Researcher: The site on this DUF305 domain-containing protein from Pseudonocardiaceae mixes hydrophobic helix surface with polar side chains and a histidine-bearing loop. How does a 63-residue minibinder cover the greasy parts while satisfying the polar ones?

The target sequence is MRTFPATPGRFRALWGATLLLLVACSSPSSPEPVTSSPFNTTDTAWIQLMIPMNEQLLPALDLAPPALATFTADLRTSHEQELVALKGLRTRADLPDANVHAGHQMPGLVSDADLAGLRLDPSGLPAKLREHLEQSALLARGEQDSGADQETRELAESITSKRAAQLARLGATGSG

The starting binder is VFIPRFKDGGEDGDRERRIFVYQYAFYMAVQYADRNRDRDRDPKRNRKRVIDAAFAIAERILQ

Modeller: All structures and outcomes here are computed, and none comes from an experiment. The binder's first helix makes most of the contacts, with Phe26, Tyr27 and Val30 gathered around target Leu139, and Phe20 against the target loop at Val100, His101 and His104. Its second helix reaches target Thr41, Thr42 and Asp145. Each trial is compared with the current lead, initially this design.

Researcher: What does Y22S+F26N+I51Y do?

Modeller: Predicted affinity decreases sharply. In the lead, Phe26 lies among target Thr42, Ala45, Trp46, Leu139 and Gly142, while Tyr22 meets target Thr41 and Ile51 meets Gly142 and Ser146. The variant cannot be placed reliably. Polar asparagine probably suits that hydrophobic hollow poorly, but any of the three substitutions could contribute.

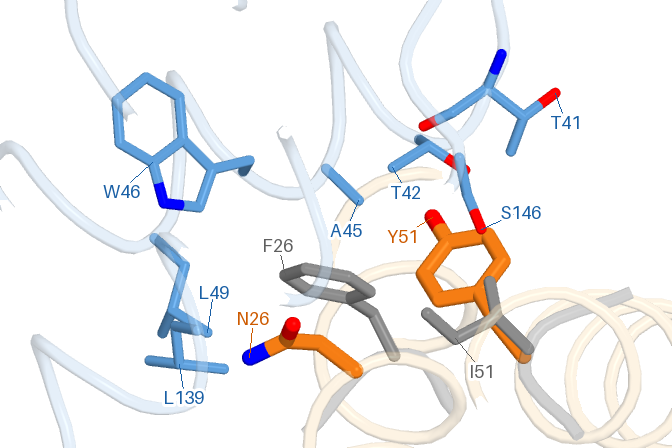
F26N and I51Y, overlaid on the earlier pose near target Trp46, Leu139 and Ser146, with old side chains gray, new ones orange and target residues blue. Throughout, dashed lines are the polar contacts of just the one model drawn; some don't hold up in repeat predictions, and the text doesn't count them.

Researcher: And D12E+Q23S, both in the first helix?

Modeller: The pair is predicted to improve binding and becomes the current lead. Ser23 keeps glutamine's hydrogen bond to target His101 and still touches Ala45 and Leu49. The binder shifts: its Arg15 gains a hydrogen bond to the backbone of target Asp94, and its Ile19 reaches target Gln48, while its Pro4 leaves target His104. A smaller side chain may let the helix settle better, though D12E, which has no lasting contact before or after, cannot be excluded.

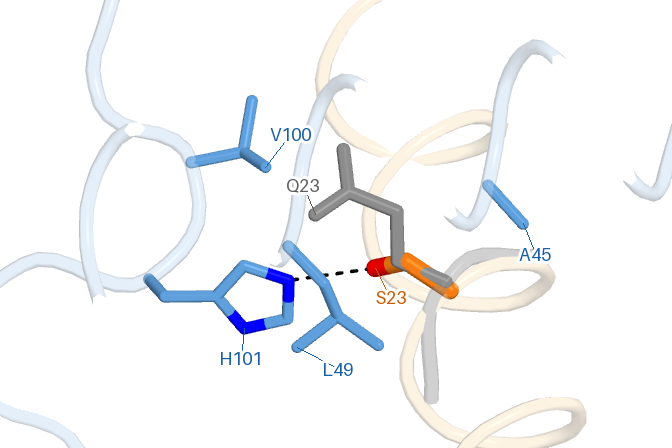
Q23S with target Ala45, Leu49 and His101.

Researcher: How does R5D+Y22H compare?

Modeller: Predicted affinity is essentially unchanged, so the lead stays. His22 rests against target Thr41 as tyrosine does, suggesting that either ring serves. The charge reversal falls in a binder loop, at a position with no persistent target contact.

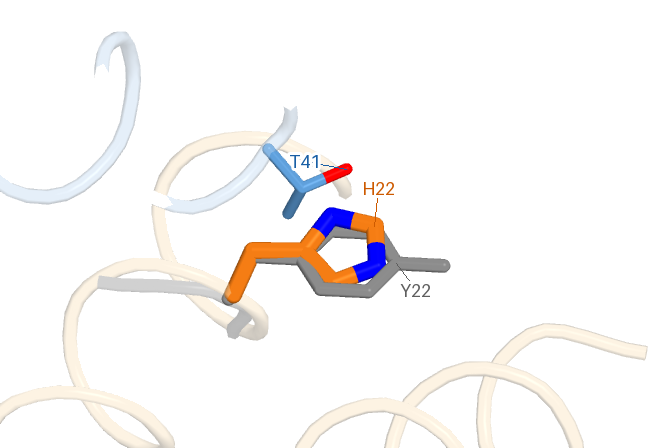
Y22H beside target Thr41.

Researcher: What about Q31E+K48T, one in each helix?

Modeller: Predicted binding holds level, and neither is kept. Glu31, like glutamine, can accept a hydrogen bond, and it retains the one to target Gln135. Thr48 forms a hydrogen bond to target Ser146, which lysine only brushes. Such a bond may merely replace one to water.

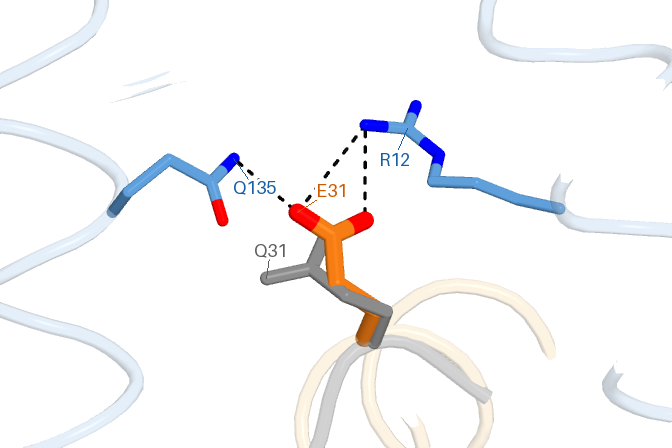
Q31E with target Gln135 and Arg12.

Researcher: What follows from R15H+S23N+Y24V?

Modeller: There is no appreciable change in predicted affinity, and the lead stands. The pose shifts, and His15 gives up arginine's bond to target Asp94, just skimming Pro96. Asn23 preserves the hydrogen bond to target His101, so another compact polar residue appears acceptable there. Position 24 remains marginal, with valine grazing target His101 and His104.

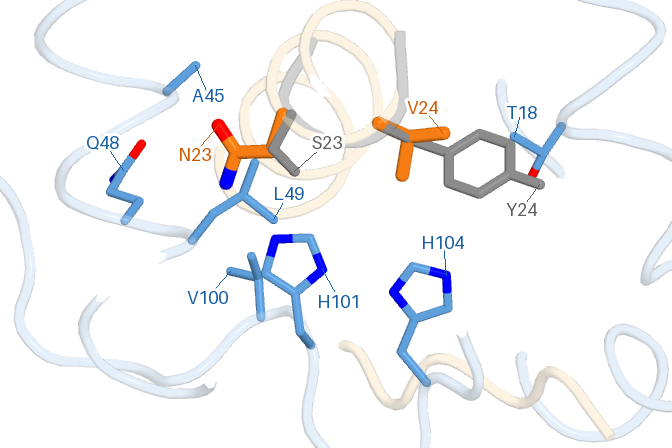
S23N and Y24V near target Ala45, Leu49, His101 and His104.

Researcher: Suppose the lead takes E16M+Y27F.

Modeller: That is predicted to impair binding and is dropped. Tyr27 lies against target Leu49, Met106 and Leu139 and hydrogen-bonds to the backbone of Pro107. Phenylalanine lacks that hydroxyl, and the variant adopts a different pose, with Phe27 against target Trp15, Thr42, Leu139 and Gly142. Binder position 16 moves from target Val100 to Glu134. The hydroxyl may help orient the binder, but the methionine could also drive the move.

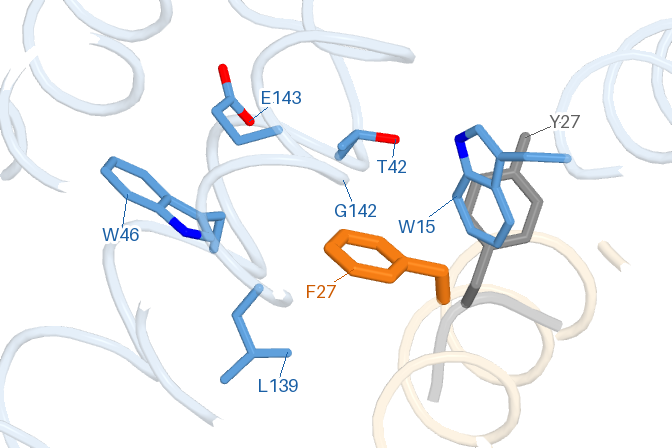
Y27F with target Trp15, Thr42, Leu139 and Gly142.

Researcher: And I19Y+R49K+F55L?

Modeller: Predicted affinity stays about the same, so none is carried forward. Tyr19 trades target Gln48 and Val100 for Leu95, keeping Pro96. Leu55 covers target Thr41 and Thr42 as phenylalanine does, and position 49 stays off the interface. Binder Asp52 gains a hydrogen bond to target Ser146 while Tyr27 loses its bond to target Pro107, so that bond seems dispensable in this setting.

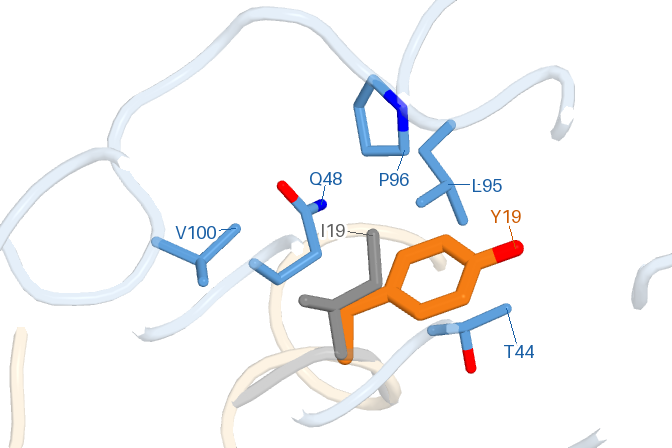
I19Y near target Gln48, Leu95, Pro96 and Val100.

Researcher: What happens with K44Y+R47Y+F55H in the second helix?

Modeller: A large decrease in predicted affinity rules it out. Tyr47 still touches target Arg141 and Asp145 but cannot form arginine's salt bridge to Asp145, and Tyr44 hardly reaches either. His55 puts a more polar ring against target Thr41 and Thr42, and the pose shifts. Losing both positive charges beside the aspartate is a plausible cause, even though repulsion from target Arg141 also disappears.

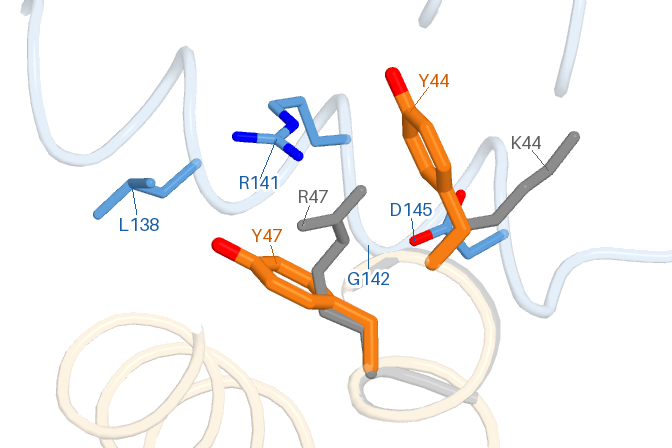
R47Y and K44Y near target Arg141 and Asp145.

Researcher: How does P4A+Y27A+R49Y fare?

Modeller: It is predicted to impair binding, and the lead is retained. Ala27 scarcely reaches target Leu49, Met106 and Leu139 and cannot bond to Pro107 as tyrosine does. Binder Pro4 has only a faint contact to lose, with target Ala102, and position 49 has none. The missing ring is therefore the likeliest explanation.

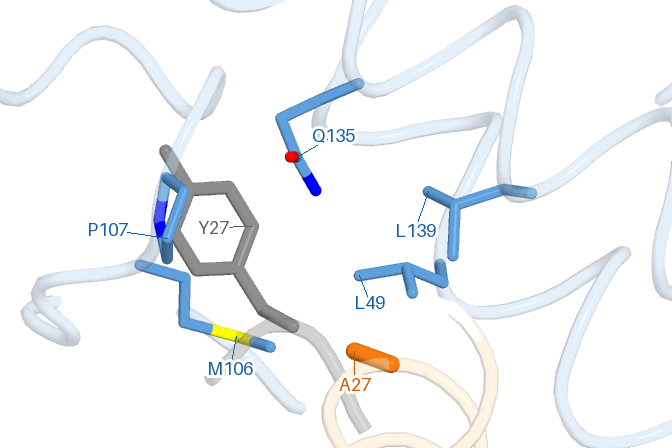
Y27A with target Leu49, Met106, Pro107 and Leu139.

Researcher: What is the effect of F26W+K48L?

Modeller: Predicted affinity decreases steeply, and the pair is discarded. No dependable pose emerges. Phe26 is already enclosed by target Thr42, Ala45, Trp46, Leu49, Leu139 and Gly142, whereas Lys48 is peripheral. I infer that tryptophan's double ring is too large for the hollow.

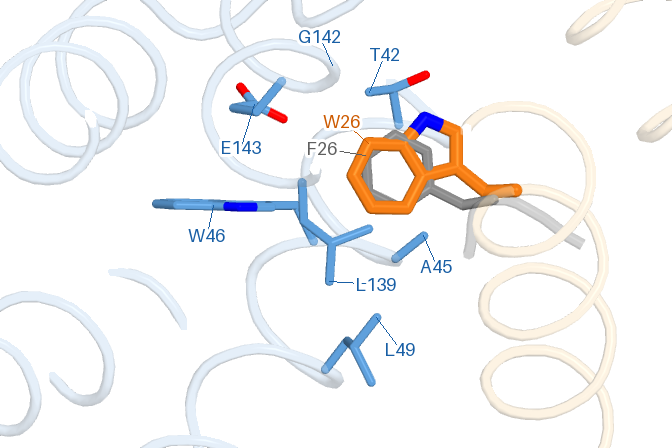
F26W among target Thr42, Trp46, Leu49 and Leu139.

Researcher: And S23H+V30F+I57Y?

Modeller: These are predicted to impair binding severely, so the lead remains. The variant's placement is too uncertain to read. Rings replace Ser23, beside target Ala45 and Leu49, and Val30, against target Leu138 and Leu139, and either could crowd the interface. Ile57 has no regular target contact, though changing it might disturb the binder's fold.

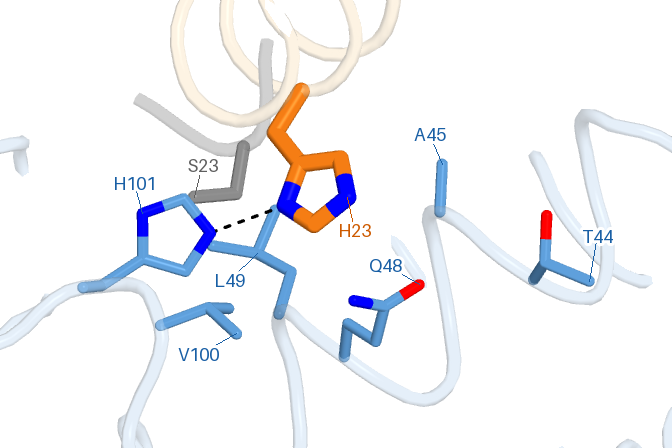
S23H near target Ala45, Leu49 and His101.

Researcher: What does R15V+R49K bring?

Modeller: Predicted binding is little affected, and the pair is set aside. In a shifted pose, Val15 exchanges the hydrogen bond to target Asp94 for nonpolar contact with Pro96, while Lys49 stays clear of the target. As with histidine at position 15, arginine's bond appears optional.

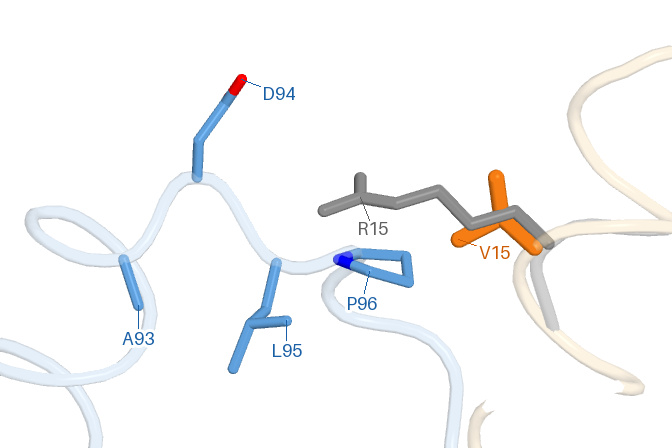
R15V beside target Asp94 and Pro96.

Researcher: How about F20Y+A53G?

Modeller: The lead stays, with predicted affinity much the same. Tyr20 meets target Val100, His101 and His104 just as phenylalanine does, so the added hydroxyl seems tolerated. Position 53 is away from the contacts, and binder Phe2 picks up target Ala102.

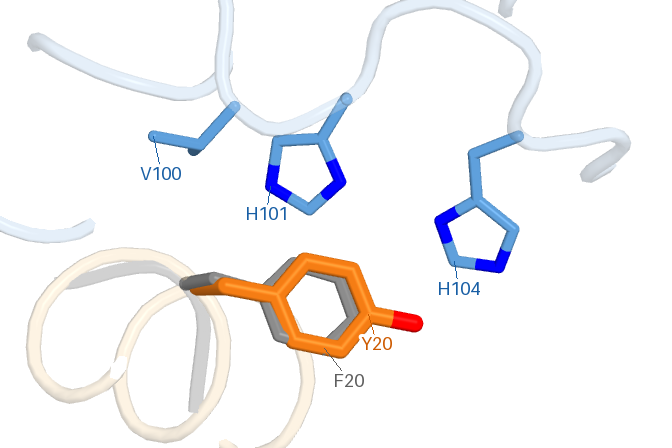
F20Y against target Val100, His101 and His104.

Researcher: What comes of I19E+V30M+D34E?

Modeller: Predicted affinity increases, making this the current lead. Met30 keeps valine's contacts with target Leu138 and Leu139 and extends to Gly142, which binder Ile51 now leaves, along with Ser146. Glu19 retains target Gln48, Pro96 and Val100, and Glu34 stays on target Leu138, presumably through their methylene groups. Binder Phe55 gains target Ala45, although binder Arg37 approaches the like charge of target Arg141. Flexible methionine may fill the space better, but its share cannot be separated from the glutamates'.

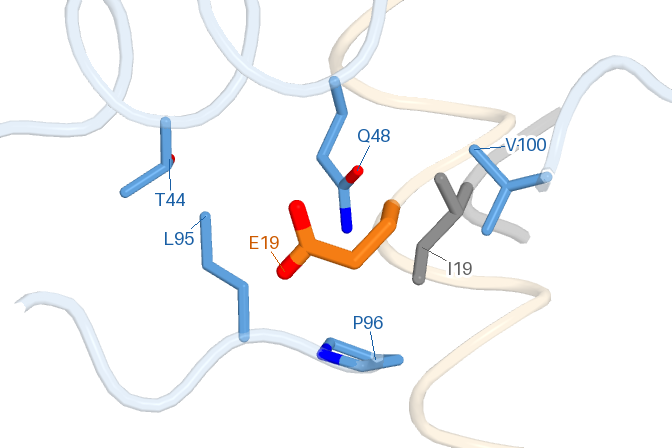
I19E near target Gln48, Pro96 and Val100.

Researcher: And F26M+Y32W on that lead?

Modeller: Predicted affinity barely moves, so neither is adopted. Met26 keeps phenylalanine's target neighbours except Leu139, and position 32 makes no stable contact with either ring. The hollow apparently accepts a hydrophobic side chain of similar size without requiring an aromatic one.

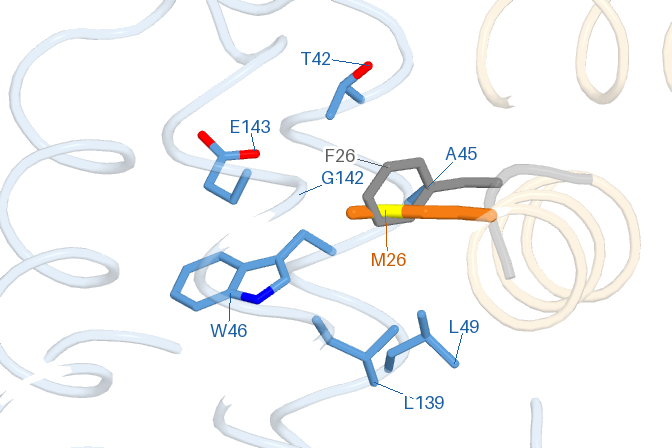
F26M among target Thr42, Trp46, Leu49 and Leu139.

Researcher: What does S23P+K48M do?

Modeller: It is predicted to impair binding and is not kept. Pro23 touches target Ala45, Gln48 and Leu49 but cannot hydrogen-bond to His101, and proline tends to distort a helix. As the pose shifts, binder Arg15 loses target Asp94 and Pro96. Met48 gains contact with target Asp145 but removes a positive charge nearby, so it may contribute too.

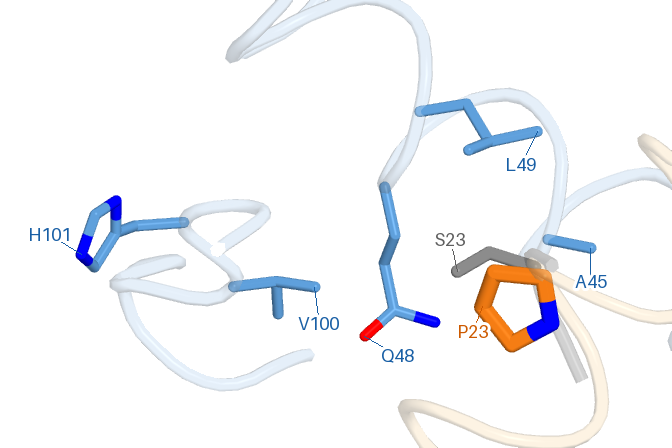
S23P with target Ala45, Gln48, Leu49 and His101.

Researcher: And R15Y+E34F+K44N?

Modeller: Predicted affinity decreases, leaving the lead in place. Each new residue keeps its target partners: Tyr15 has Asp94 and Pro96, Phe34 has Leu138, and Asn44 has Asp145. However, the binder shifts, drawing its Glu16 and Glu19 off target Val100 and its Ser23 off target Leu49. Losing lysine's charge might matter, but the contacts do not single out a cause.

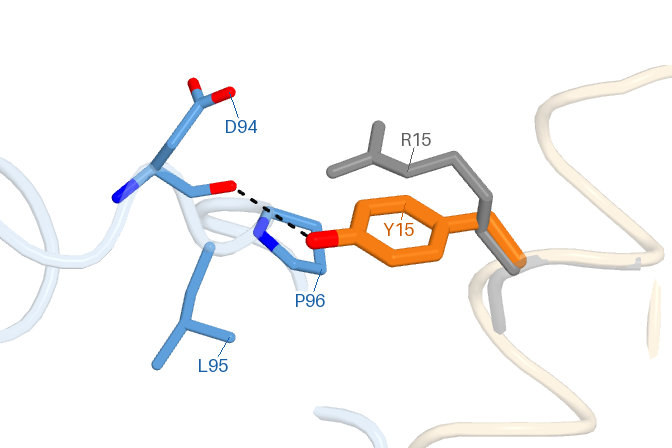
R15Y beside target Asp94, Leu95 and Pro96.

Researcher: Which design is best overall?

Modeller: The one carrying D12E+Q23S and I19E+V30M+D34E. Its modelled interface is confident, and its predicted binding is far better than the starting design's.

Its sequence is VFIPRFKDGGEEGDRERREFVYSYAFYMAMQYAERNRDRDRDPKRNRKRVIDAAFAIAERILQ

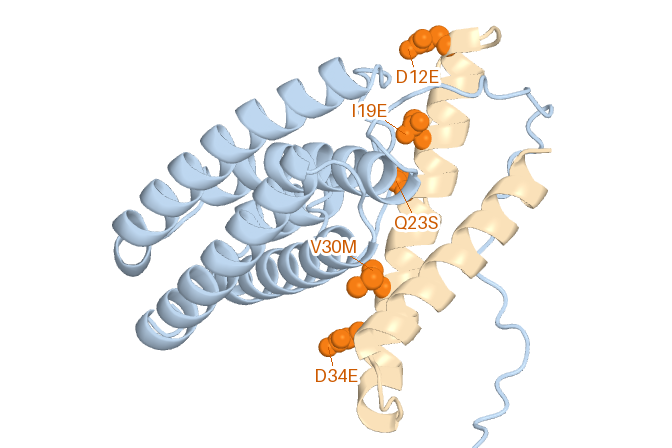
The whole final complex, with the target pale blue, the binder pale orange and side chains that differ from the start as orange spheres.

Researcher: What does this target want from a binder?

Modeller: The predictions favor a closely fitted hydrophobic centre on the binder's first helix: phenylalanine or methionine at 26 beside target Trp46, tyrosine at 27 against target Leu49 and Met106, and methionine at 30 over target Leu138 and Leu139. They also favor a compact hydrogen-bonding residue at 23 for target His101, an aromatic ring at 20 on that same loop, and positive residues at 44 and 47 near target Asp145. The best design has glutamates at 19 and 34 and phenylalanine at 55, while positions 15, 19 and 22 allow some variety.

Since substitutions come in groups, the cautions are inferences. The predictions argue against asparagine or tryptophan at 26, phenylalanine or alanine at 27, proline or histidine at 23, a bulky ring at 30, and removing the positive charges facing target Asp145.